Target, the YchJ-like middle NTF2-like domain-containing protein from Fusobacterium: MSNPKTALELMKARYEAYTKGNIEFIKNTHDPKTAKGIDWKEAEEWSKNSKWLGLEIVETIAGTQFDKEGIVEFKARYVDLISGEEVVHHERSYFVKKGRHWYYKGWLPIK

Starting nanobody: QVQLVESGGGLVQPGRSLRLSCAASGYTSRINIMAWYRQAPGKQRELVASINRPGLAQYADSVKGRFTISRDNGKNTVYLQMNSLKPEDTAVYYCNVNNDDYWGQGTQVTVSS

Structure prediction before any mutation:
Amino acid sequence: MSNPKTALELMKARYEAYTKGNIEFIKNTHDPKTAKGIDWKEAEEWSKNSKWLGLEIVETIAGTQFDKEGIVEFKARYVDLISGEEVVHHERSYFVKKGRHWYYKGWLPIK
Amino acid sequence: QVQLVESGGGLVQPGRSLRLSCAASGYTSRINIMAWYRQAPGKQRELVASINRPGLAQYADSVKGRFTISRDNGKNTVYLQMNSLKPEDTAVYYCNVNNDDYWGQGTQVTVSS
């Protein structure tokens, strides 16, 4: 019932939002500077054309309520409803805190 | 069977432009992330730019403002527009999809007077 206090909490909330097609939450938790030019219809189509199977957290680096930056590496599994294939979305996501709110900013190379 | 085919490299003078393309074939599911990496002789492969399907783009600091990544989702093709090229941009350029450890042969870019 509360605002995500950590990068990990925000990442989990954004995953849940994708599973429910709640793209408004995705937009509102995206860093405005990196959100410029994003095709939100593509984000909505990914959400709707996927049968989400689960989220695995691989690693977290910083991103506590006392930090201003954080990294969450995760694997999101889903069935691509167009092809019927199971897909793993593997991302090393970068988050920043502005004021008391966390935002998704982008991703980093997988090592 | 999946394939990554890079093209568009060449020898150019400093300050000129090149446009690279990479076609990803054999994929039946959507490609979420497409990227360009480069590797100069004796150096590690480094990220140049990446773009997700909705169009969020990210750049290495060394190319920011000069290079533009884009993609055509219908063709599973990623592009790199390289403007104001410098000798330090000389490298083999590779595309990458979904952060997989699969690489094509790359395309050579040489910036030299």

The nanobody's CDR1 meets target strand residues Y78, D80, E85 and H89. Its CDR2 lies between the target helix carrying E42, A43 and W46 and the strand carrying W107. Numbering is sequential along each chain, with no antibody scheme. All structures and binding effects here are computed, and experiments could show something different.

## Design 1: S50->T + L56->D

In CDR2, S50 hydrogen-bonds to target W107, while L56 nestles among target H30, T34, I38, Y104 and W107. The pair is expected to hurt badly, and no reliable pose emerges. Burying a carboxylate in leucine's largely nonpolar surroundings is a likely cost, though threonine may contribute.

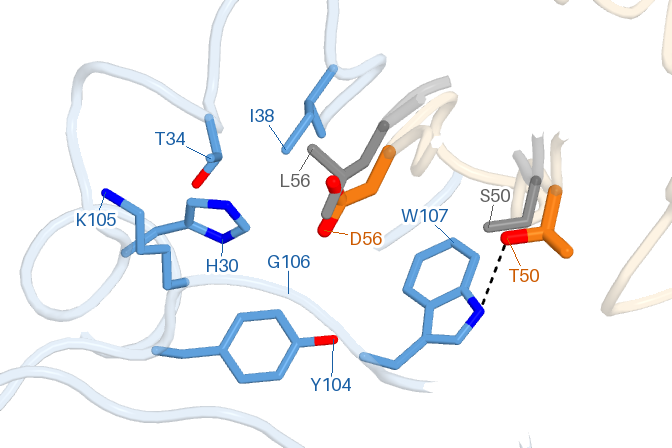
S50->T and L56->D near target I38, Y104 and W107, with old side chains gray, new ones orange and target residues blue. Dashes in these pictures mark polar contacts in a single prediction; some don't hold up in repeat predictions, and the text doesn't count them.

## Design 2: N32->K

N32 in CDR1 hydrogen-bonds to target Y78 and H89 and rests against W46. Lysine is expected to hurt severely, leaving the binding geometry uncertain. A long, charged chain probably fits poorly among these rings.

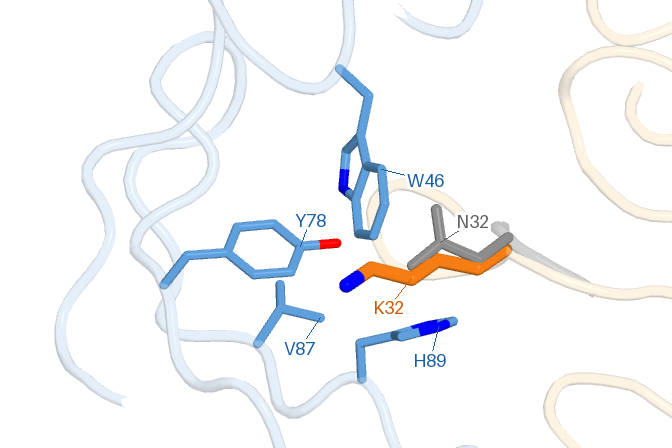
N32->K laid onto the earlier pose, beside target W46, Y78 and H89.

## Design 3: S29->K + Q58->F

S29 in CDR1 touches target D80 and hydrogen-bonds to S83 and E85. Q58 in CDR2 lies on target G106 and W107, bonding to the latter's backbone. Together the replacements are expected to hurt. There is no dependable pose to inspect, but either could cost hydrogen bonds.

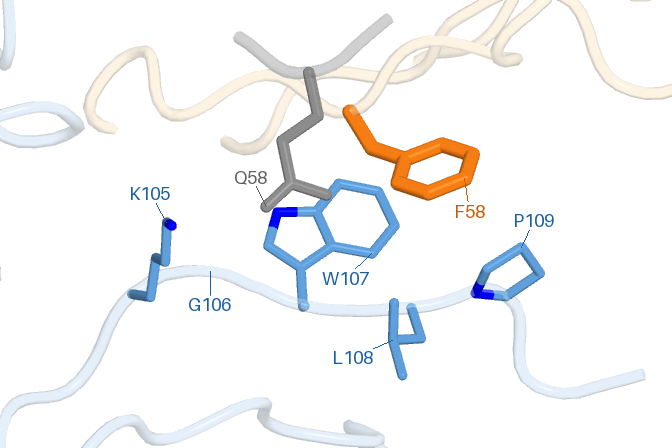
Q58->F beside target G106, W107 and P109.

## Design 4: N32->I + P54->K

N32 bonds to target Y78 and H89, while P54 in CDR2 sits against target E42 and A43 and makes a backbone hydrogen bond with D39. This combination is expected to hurt a great deal. With no trustworthy pose, the effects of the two replacements cannot be separated here.

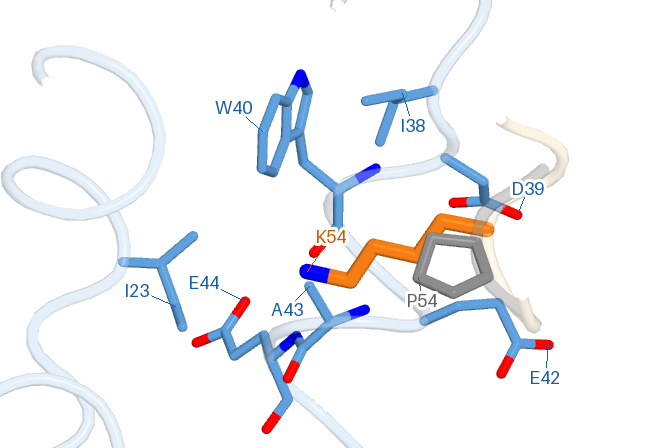
P54->K laid onto the earlier pose, near target D39, E42 and A43.

## Design 5: P54->K

Now only the proline against target E42 and A43 changes. Lysine alone is expected to hurt badly, again without a settled pose. The nearby target acids might seem inviting, but this spot probably needs nonpolar contact with the helix.

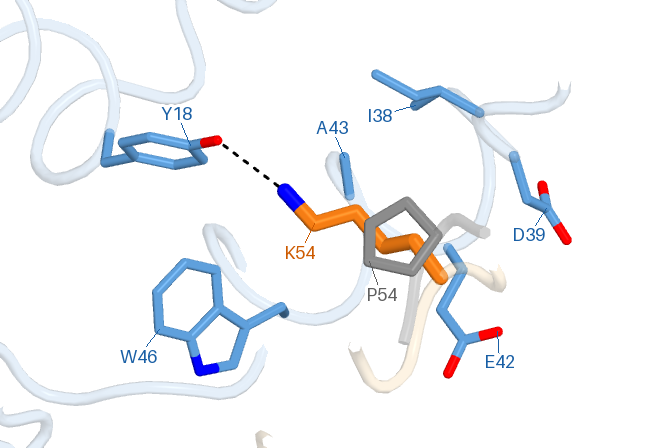
P54->K among target I38, D39, E42 and A43.

## Design 6: S50->H + N99->P

S50 bonds to target W107, and N99 in CDR3 touches target I110. The pair is expected to hurt, and its placement is unresolved. Histidine may crowd the tryptophan, or proline may distort CDR3.

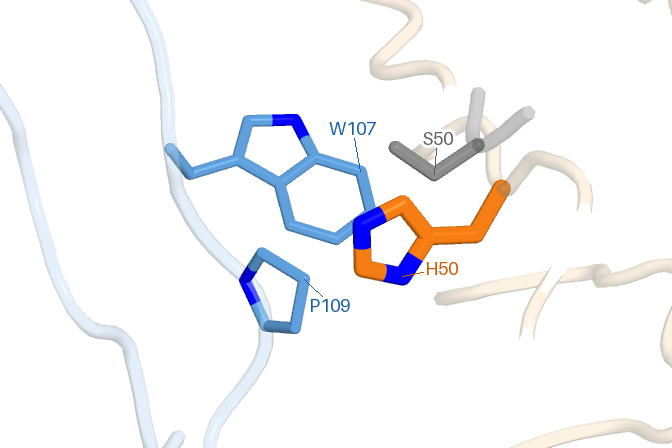
S50->H beside target W107 and P109.

## Design 7: R30->Q + I33->L

In CDR1, R30 forms a salt bridge with target E42, leans on W46 and bonds through its backbone to D80. I33 contacts target H89 and W107. These replacements are expected to hurt heavily, and give no reliable complex. Losing the charge pair is a plausible cause, although leucine's different shape could matter too.

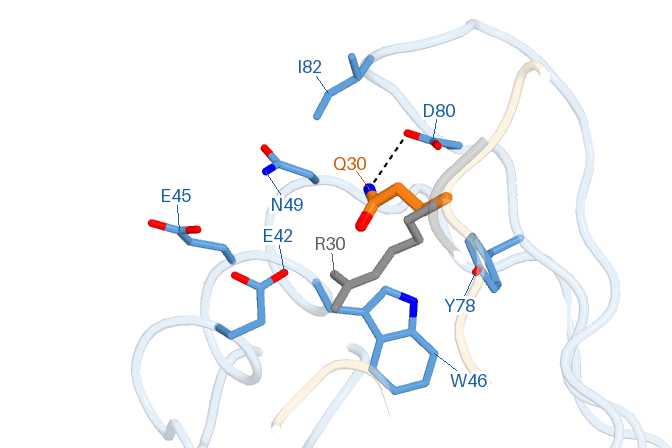
R30->Q near target E42, W46 and D80.

## Design 8: I33->K + Q58->W

I33 touches target H89 and W107, and Q58 lies along target G106 and W107. This pair is expected to help, and it becomes the working design.

K33 keeps contact with target W107, while W58 rests against W107 and P109. The glutamine's hydrogen bond is gone, as is the one from binder N32 to target H89. A broad indole against a tryptophan and a proline may outweigh those losses, but neither replacement is tested alone.

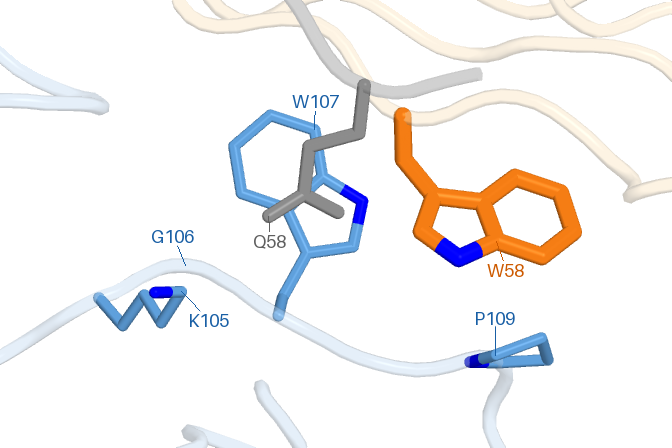
Q58->W alongside target G106, W107 and P109.

## Design 9: R30->N + W58->M

In the working design, R30 bonds through its backbone to target D80, and W58 covers target W107 and P109. Replacing both is expected to hurt sharply. No pose is convincing, but giving up both a flat ring and a positive charge near target acids could explain it.

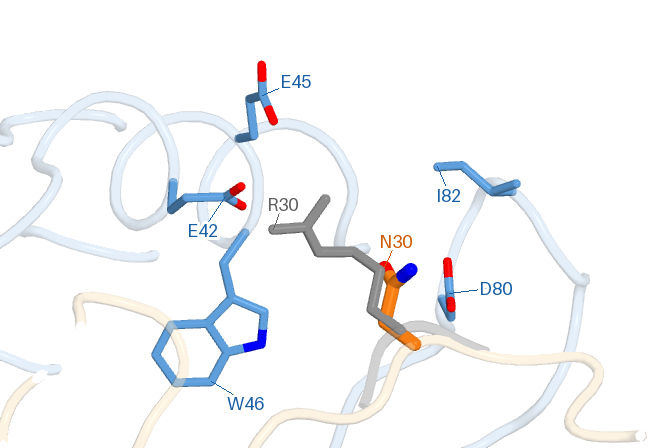
R30->N laid onto the earlier pose, near target E42, W46 and D80.

## Design 10: N32->I + P54->I

N32 bonds to target Y78, and P54 meets target D39, E42 and A43. The isoleucines are expected to hurt.

I32 only grazes target Y78 and V87, whereas I54 keeps proline's contacts and adds target I38. Binder R53 gains contact with target W46 and Y78, and binder N73 loses its bond to target E42. The missing hydrogen bond at position 32 is a reasonable suspect.

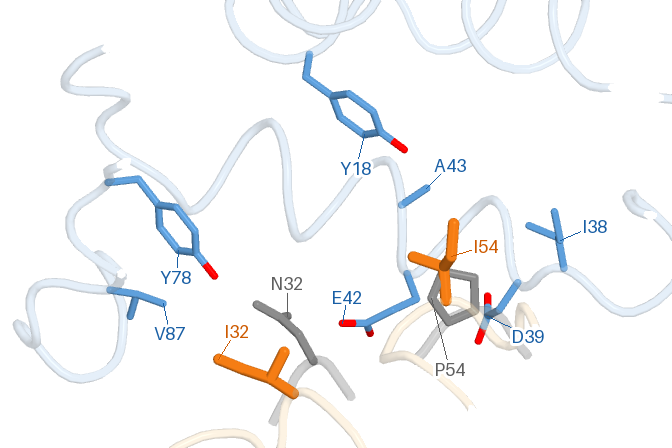
N32->I and P54->I with target I38, E42, A43, Y78 and V87.

## Design 11: T28->V + I51->D

T28 in CDR1 hydrogen-bonds to target E85, while I51 in CDR2 hardly reaches target W107. The pair is expected to hurt greatly, with no clear binding mode. Valine lacks threonine's hydroxyl, and aspartate may disturb the nanobody's own packing.

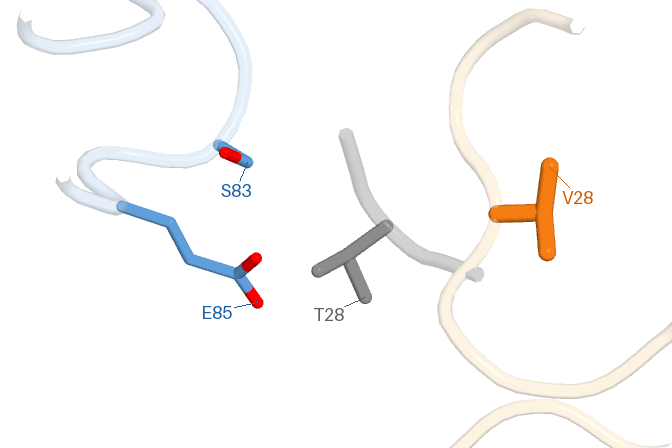
T28->V laid onto the earlier pose, beside target S83 and E85.

## Design 12: P54->L + N99->D

P54 sits against target E42 and A43 with its backbone bonded to D39, while N99 now has no lasting target contact. These replacements are expected to help a great deal, and both enter the working design.

L54 preserves proline's contacts, and D99 just brushes target I110. Binder S29 gains a hydrogen bond to target D80. Binder R53 trades packing against target E42 for contact with W46 and a bond to Y78, while binder N73 loses its bond to E42. Leucine may let the loop settle better, but D99 could contribute. The same R53 shift appears in design 10, so it cannot by itself explain the gain.

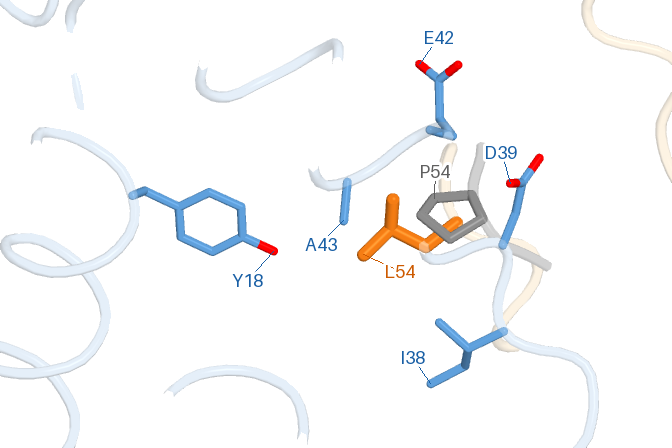
P54->L beside target I38, D39, E42 and A43.

## Design 13: L56->V

L56 lies against target Y104 and W107. Valine is expected to hurt. It touches target I38 and W107 and gains a backbone bond to W107, but loses Y104, suggesting that leucine's reach matters.

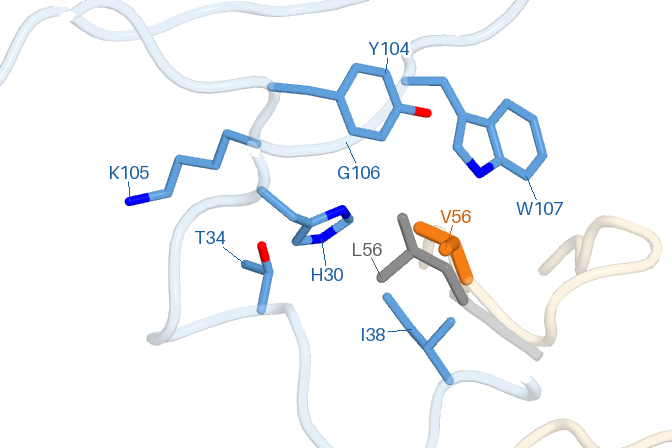
L56->V among target I38, Y104 and W107.

## Design 14: I51->D

I51 makes only glancing contact with target W107. Aspartate on its own is expected to hurt. It stays equally peripheral, while binder L54 gains contact with target W46 and binder L56 gains a backbone bond to target W107. These contacts do not explain the loss, which may arise within the nanobody's fold.

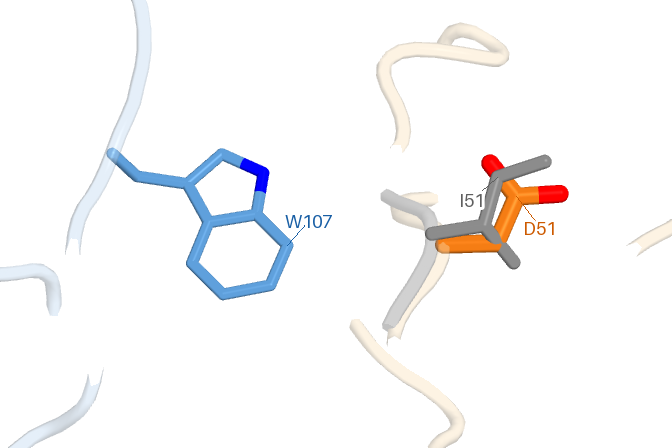
I51->D near target W107.

## Design 15: S50->V

S50 hydrogen-bonds to target W107. Putting valine here is expected to hurt. Nonpolar contact replaces the bond, and binder W58 loses its hold on that tryptophan, although binder L56 gains contacts with target G106 and W107. The branched side chain may crowd this junction.

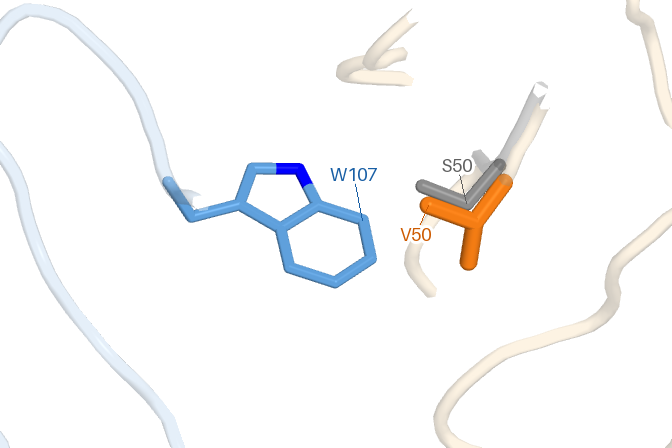
S50->V next to target W107.

## Design 16: L54->K

L54 rests on target E42 and A43, its backbone bonded to D39. Lysine is expected to hurt severely, and no credible pose remains. This echoes design 5 and suggests that a positive charge is poorly tolerated here in either background.

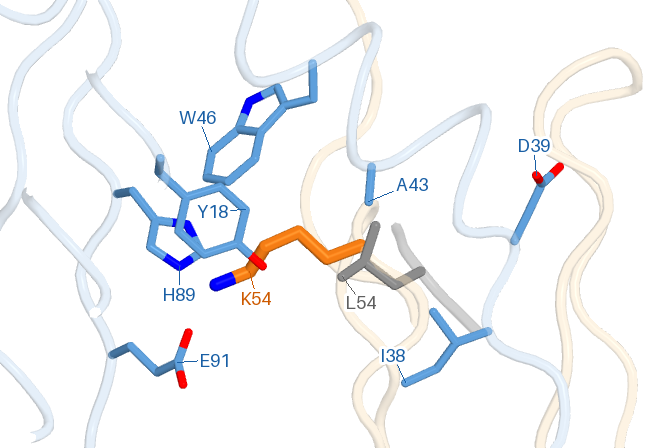
L54->K near target Y18, D39, A43 and W46.

## Design 17: R30->A + R53->W

Both arginines form salt bridges with target E42, and R53 in CDR2 also meets target W46 and Y78. Replacing them is expected to hurt badly, leaving no dependable pose. Target E42 probably misses its charge partners, though tryptophan's bulk may also interfere.

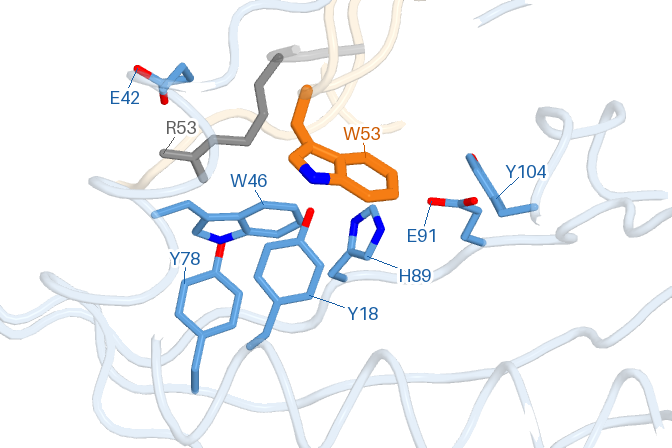
R53->W laid onto the earlier pose, among target E42, W46 and Y78.

## Design 18: S50->G

S50 still offers its hydrogen bond to target W107. Removing the side chain is expected to help, and glycine joins the working design.

G50 scarcely contacts the tryptophan, but binder L56 gains contact with target G106 and a backbone bond to W107. Valine produces those gains too, yet only glycine also keeps binder W58 against target W107. Space here seems worth more than serine's bond.

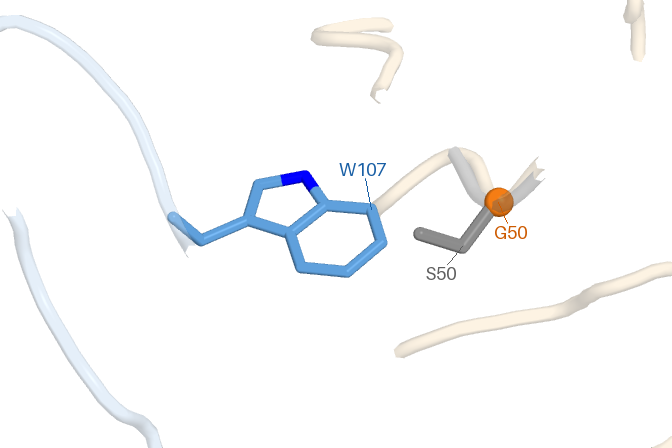
S50->G next to target W107.

## Design 19: S29->G + D99->T

S29 hydrogen-bonds to target D80, S83 and E85, while D99 skims target I110. The pair is expected to hurt.

Neither new residue holds a steady contact, and binder T28 loses its bond to target E85. Binder R30 gains a salt bridge with target D39 and contact with E42, apparently too little to compensate. Loss of the CDR1 hydrogen-bond network is the likelier cause, though it is not isolated.

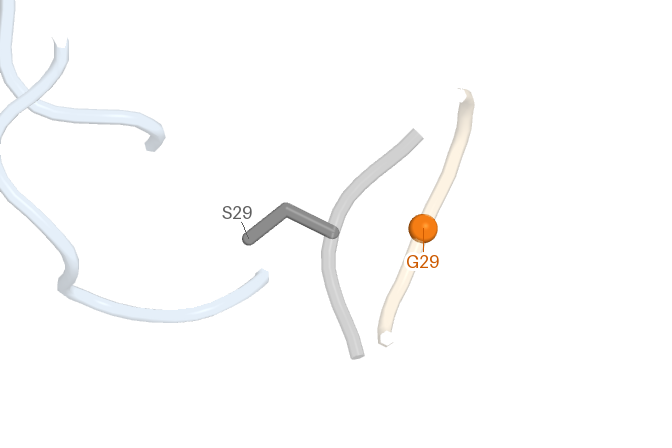
S29->G with the old binder laid onto the new pose, and no target residue close enough to draw.

## The overall best design

Design 18 is the best, carrying I33->K + S50->G + P54->L + Q58->W + N99->D. It is predicted to bind far better than the starting nanobody, with a confidently modelled interface.

Its sequence: QVQLVESGGGLVQPGRSLRLSCAASGYTSRINKMAWYRQAPGKQRELVAGINRLGLAWYADSVKGRFTISRDNGKNTVYLQMNSLKPEDTAVYYCNVNDDDYWGQGTQVTVSS

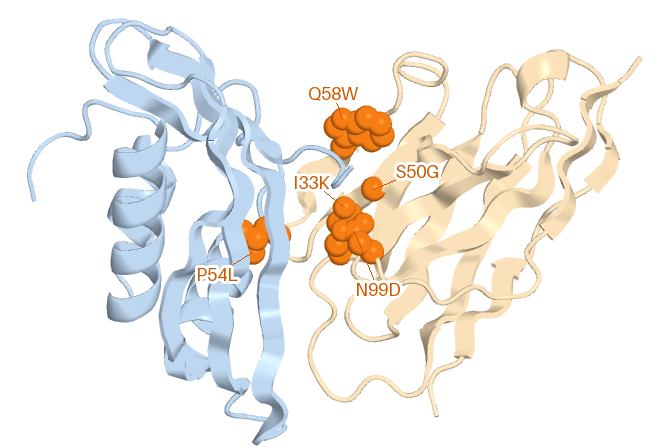
The whole final complex, with the target pale blue, the binder pale orange and side chains that differ from the start as orange spheres.

## What this target wants

The predictions favor close packing around target W107, supplied by binder K33, N52, L56 and W58, with framework L47 against target P109. Leucine's reach suits position 56, and a minimal residue suits 50. Tryptophan at 58 and leucine at 54, against the target helix, also look favorable, though each arrives with a second replacement.

On the polar side, the predictions favor keeping binder T28 and S29 as small hydrogen-bonding residues facing target D80, S83 and E85. They also favor binder N32 beside target Y78, and arginines at 30 and 53 paired with target E42. Much of this evidence comes from paired replacements.

The clearest things to avoid are lysine at binder 32 or 54, aspartate at 51, and valine at 50 or 56. A nearby acid on the target is not enough reason to add a positive charge, because the side chain must also suit the surface it lies against.